# Recognizing DsrT with the Face of a β-Sheet

The site on DsrT, a putative component of the bacterial dissimilatory sulfate reduction system, posed a problem of mixed chemistry. Its helices and loops presented aromatic rings, prolines and aliphatic side chains alongside charged groups and exposed backbone. A partner had to cover the nonpolar surface without leaving the polar groups cut off from both water and hydrogen-bonding partners.

The target sequence was: MTLEKFLSLKRADILKKWFDLILETYPADTSTFLRNQKNPFTNPVGNTIYQGMEKILDELTGQASGILSEFLDNIIRVRAVQDFLPSQAVSFVFSLKKVIREELRQSFQGSPPYEEVLSLEDKIDALALSSFDLFMKCREKLYDIKANEMRNMTFRLLQRVNDIGGGGEKRNDPTESNEDNAKEKEVSQ

The starting design, an 86-residue minibinder that met the site with its β-strands, was: SAEEKAEELKKKVVKDIEKKFNVDLTDRVYLVEETDDQKIFYFRASNDDLTISGFIYIWNKEGRFAANAFVKDEDGKQIGIFPKSL

All structures and outcomes here were computed, with prediction rather than experiment deciding each comparison. Each variant was made from the best design so far, called the reference, and judged against it. Every change was in the binder.

## Y57D

Engineered into the reference, Y57D was predicted to loosen binding greatly. The tyrosine, on the third strand, had rested against the target's P44, whereas the aspartate variant could not be placed reliably on the target. Trading a broad ring for a short, charged group probably removed packing and made burial costly.

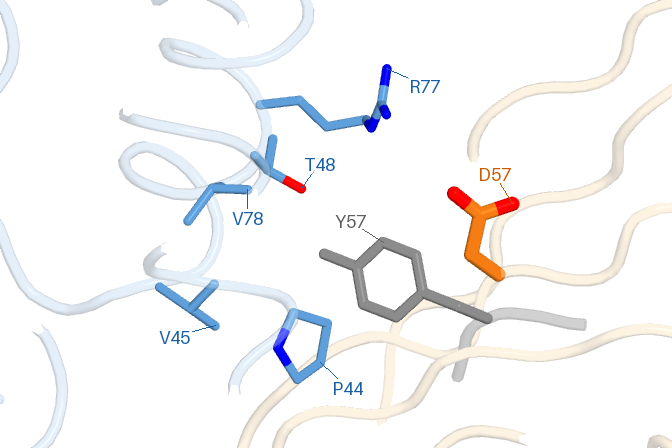
The Y57D change, with the old side chain in gray, the new in orange, and target residues including P44, V45 and V78 in blue. Throughout, dashed lines are the polar contacts of just the one model drawn; the text goes by what most predictions agree on, which may be fewer bonds.

## N68V

With N68V in place, the binder was expected to underperform the reference. On the fourth strand, asparagine had touched the target's P44 and V45 and hydrogen-bonded to the V45 backbone. Valine kept the packing but could not make the bond, which likely accounted for the loss.

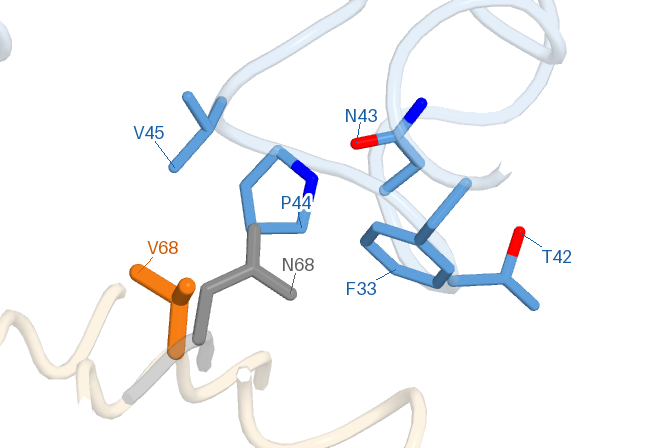
N68V beside target residues T42, P44 and V45.

## G80L

Set against the reference, the G80L variant was far inferior in predicted binding. The fifth-strand glycine had only grazed the target's T30, and no dependable arrangement of the complex emerged with leucine. So slight a contact did not explain the result, though crowding or backbone strain might have.

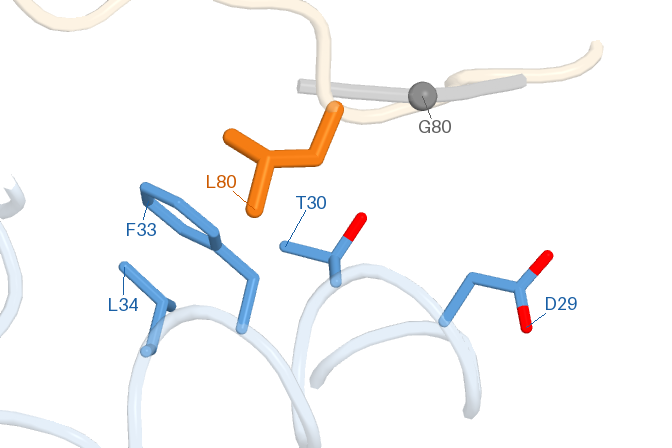
The G80L variant laid onto the earlier design's pose, near target residues T30, F33 and L34.

## F70T

Introducing F70T sharply weakened modelled binding. The phenylalanine, on the fourth strand, had lain against the target's V45 and Q82, and with threonine the binder's placement became uncertain. The small side chain presumably could not span the surface that the ring had covered.

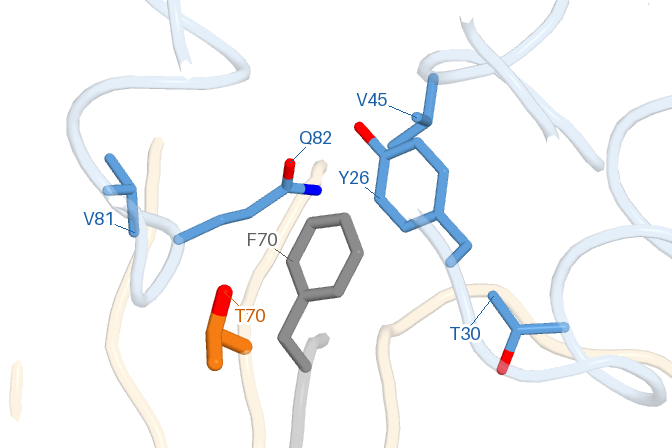
F70T with target residues V45, V81 and Q82.

## F70D

Carrying F70D, the binder fell short of the reference in predicted affinity. Aspartate still touched the target's Q82 but lost V45, and the binder shifted, separating its Y57 from the target's P44 and its W59 from the target's F41. Both changes at position 70 suggested a need for the ring, although the contacts did not explain why aspartate cost less than threonine.

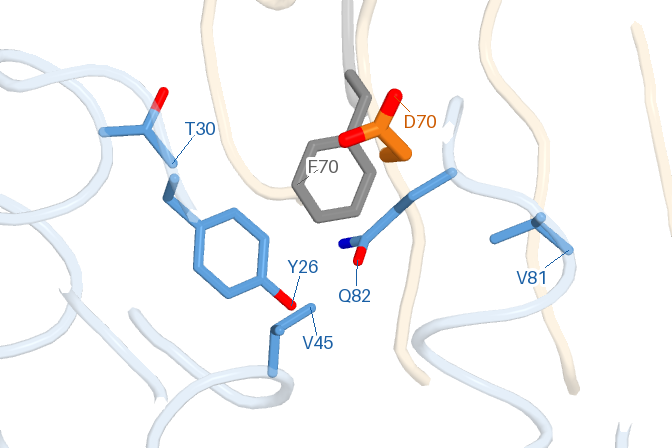
F70D with target residues V45, V81 and Q82.

## A66W

Compared with the reference, the A66W variant had inferior computed binding. The fourth-strand alanine had fitted against the target's F41 and P44. Tryptophan retained both and added a hydrogen bond to the F41 backbone, but the binder moved, and its Y30 lost a hydrogen bond to the target's E149. The added bulk seemed to cost more across the sheet than it gained locally.

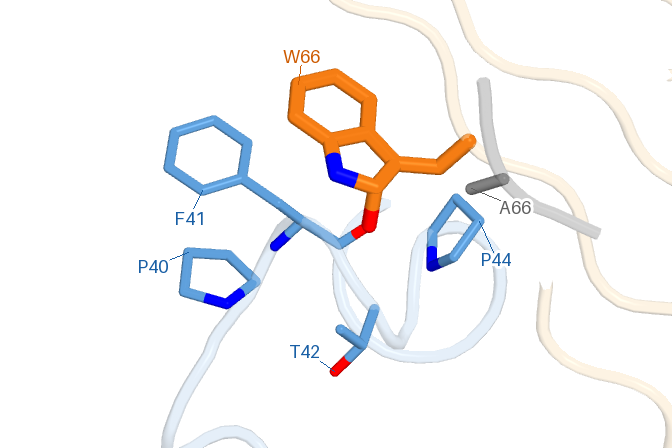
A66W beside target residues P40, F41 and P44.

## E62A

The E62A change left predicted binding about the same, and it was not kept. This loop glutamate had only brushed the target's F41, and alanine made no consistent contact, suggesting that the side chain contributed little.

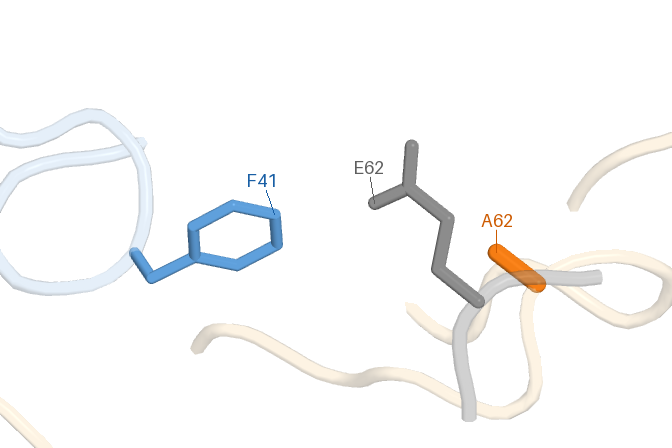
E62A near target residue F41.

## W59F

With W59F in place, the binder was predicted to outbind the reference. The third-strand tryptophan had contacted the target's P40 and F41, while phenylalanine touched only F41. A smaller ring may have settled more easily against this loop, though the contacts alone did not account for the gain. This variant replaced the starting design as the reference.

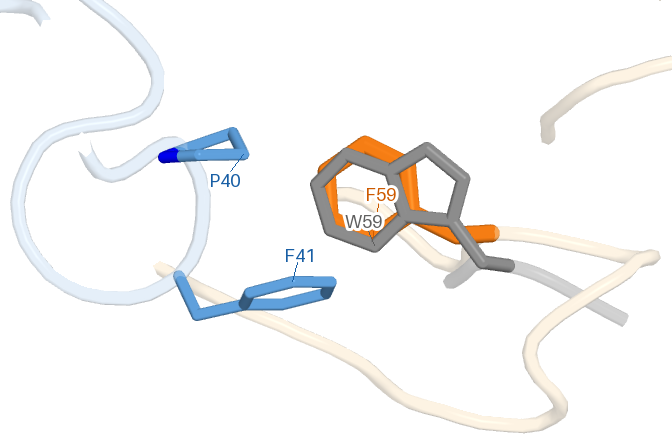
W59F beside target residues P40 and F41.

## Y57D alongside W59F

Tried against the new reference, Y57D was again far inferior in modelled binding. Tyrosine had still been resting on the target's P44, and aspartate again left the complex without a credible geometry. The change at binder position 59 had evidently not relieved the dependence on this residue.

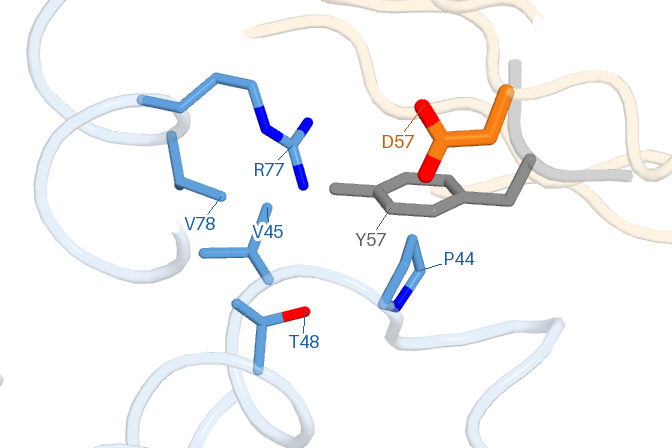
Y57D among target residues P44, V45 and V78.

## I40F

Built into the reference, I40F greatly loosened predicted binding. The second-strand isoleucine had scarcely reached the target's R77, whereas phenylalanine pressed against R77, V78 and V81. The binder shifted, and its E33 exchanged a salt bridge with the target's R77 for one with K141. The ring probably acted as a wedge, gaining contacts while disturbing the wider fit.

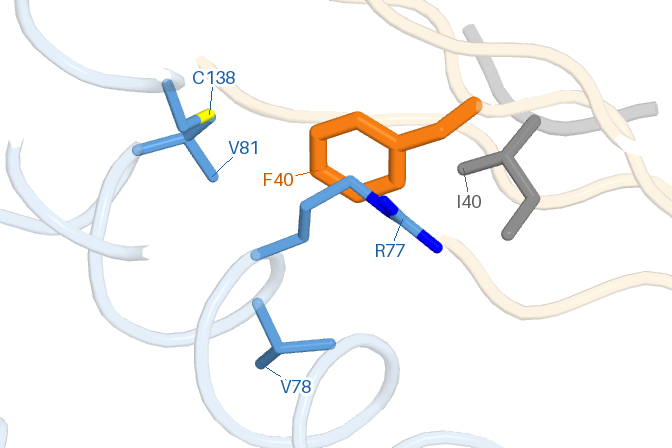
I40F with target residues R77, V78 and V81.

## Y57H

With Y57H, the binder was expected to bind far more weakly than the reference. Tyrosine had contacted the target's P44, but the histidine variant found no well-defined position on the target. Taken with the aspartate results, this suggested that the position needed tyrosine's size and nonpolar surface, which a smaller, more polar ring could not supply.

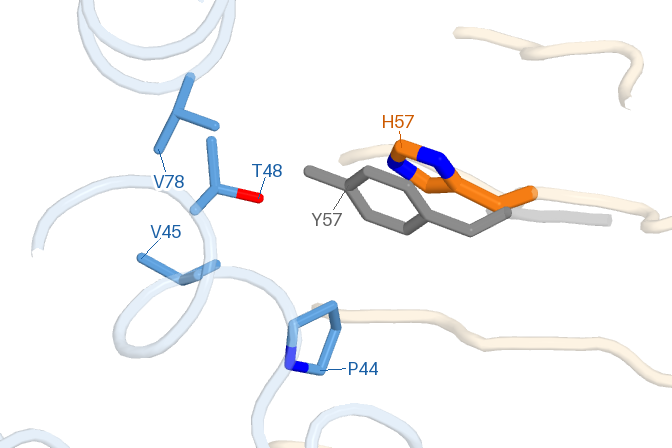
Y57H among target residues P44, V45, T48 and V78.

## Q78F

The Q78F variant proved inferior to the reference in computed binding. The loop glutamine had touched the target's P27 and hydrogen-bonded to T30. Phenylalanine lay against both but gave up the bond, and the extra nonpolar contact apparently did not compensate.

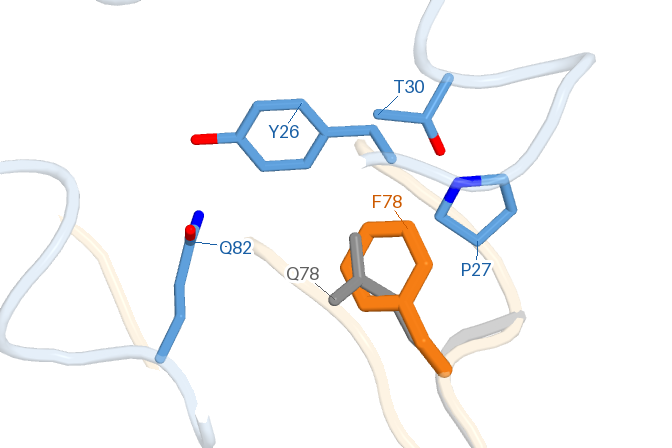
Q78F beside target residues P27 and T30.

## R64K

The R64K change tightened predicted binding and was carried forward with W59F. Both arginine and lysine, on the fourth strand, leaned on the target's F41, but the binder settled differently. Its V32 gained the target's L142 and I145, and its E33 reached the target's C138, while its R28 lost a salt bridge to the target's E149. Since charge and local partner were preserved, the benefit may have come from this repacking elsewhere.

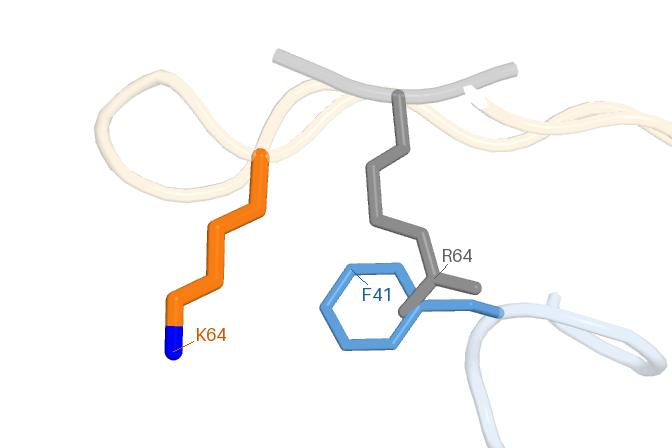
R64K near target residue F41, with the old binder laid onto the new pose.

## N68L

Bearing N68L, the binder fell far below the reference in modelled affinity. Asparagine by now hydrogen-bonded to the target backbone at T42 and V45 while touching F33, P44 and V45. Leucine preserved only the packing, and the binder shifted. As with valine, a nonpolar replacement probably covered backbone groups without satisfying them.

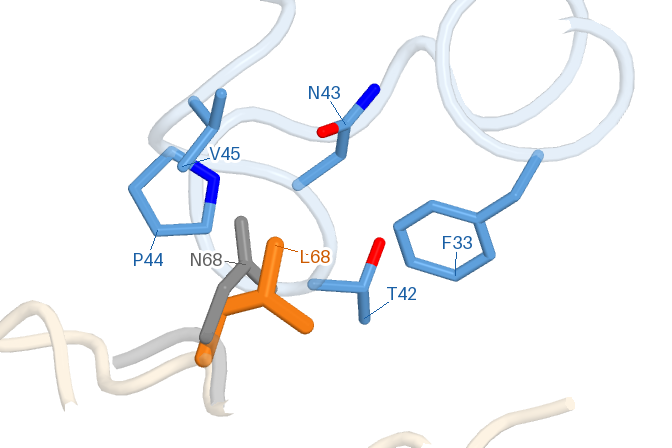
N68L with target residues F33, T42, P44 and V45.

## P83S

Set against the reference, the P83S variant showed much poorer predicted binding. The fifth-strand proline had nestled against the target's F33 and T42. Serine kept the F33 contact and hydrogen-bonded to the T42 backbone, yet the binder moved and its V32 left the target's L142 and I145. Proline's rigid ring may have helped to hold the earlier alignment.

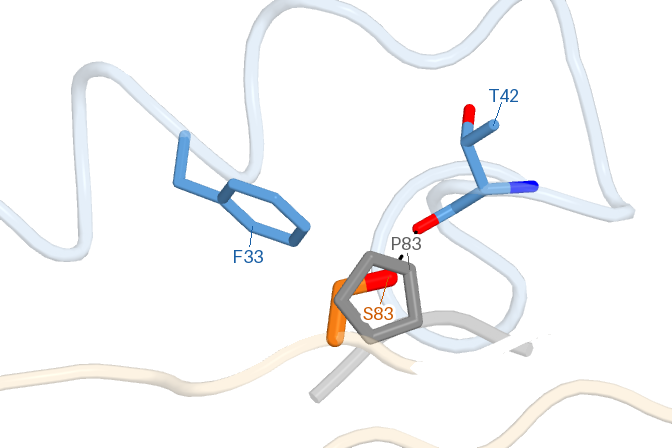
P83S beside target residues F33 and T42.

## F55V

Engineered into the reference, F55V was predicted to strengthen binding, and it was retained. The third-strand phenylalanine had contacted the target's V81 and L142, while valine kept only V81. Elsewhere, the binder's K72 gained packing against the target's D83, and its Y30 lost contact with the target's E149. A compact, β-branched residue plausibly suited both the strand and the available space.

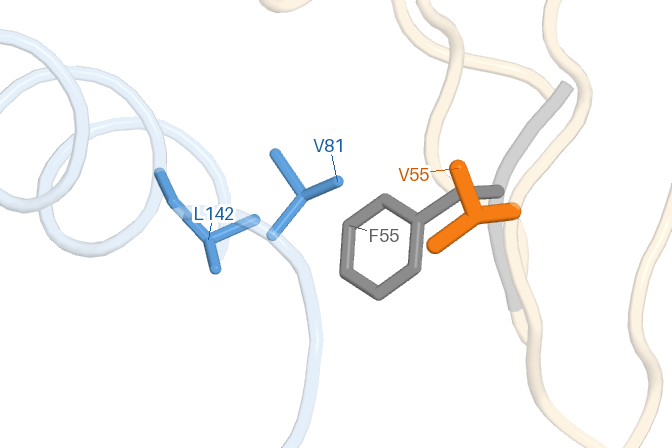
F55V with target residues V81 and L142.

## What DsrT asked of a binder

The best design combined W59F, R64K and F55V, and its predicted binding was far better than that of the start. Its sequence was: SAEEKAEELKKKVVKDIEKKFNVDLTDRVYLVEETDDQKIFYFRASNDDLTISGVIYIFNKEGKFAANAFVKDEDGKQIGIFPKSL

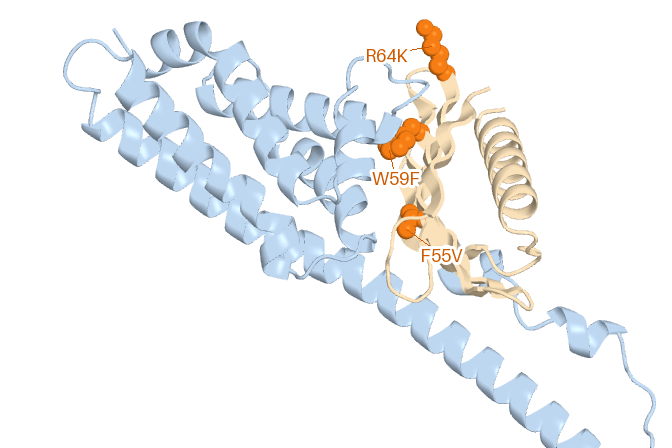
The whole final complex, with the target in pale blue, the binder in pale orange and the side chains that differ from the start as orange spheres.

The predictions favored large aromatic residues at binder positions 57 and 70. In the final complex, Y57 lay against the target's V45, V78 and V81 and hydrogen-bonded to Q82 and the V78 backbone, while the binder's F70 covered the target's T30 and F33. They also favored hydrogen-bonding amides at N68, facing the target backbone at T42 and V45, and at Q78, facing the target's T30.

Around these, the preferred binder residues were the less bulky options: isoleucine at 40, valine at 55, phenylalanine at 59, lysine at 64, alanine at 66 and glycine at 80. Proline was preferred to serine at 83, and position 62 tolerated alanine. The predictions disfavored putting smaller polar groups at 57 or 70, exchanging the amides for hydrocarbon, and adding bulk at 40, 66 or 80. A new local contact appeared to matter less than how the whole sheet sat on the target.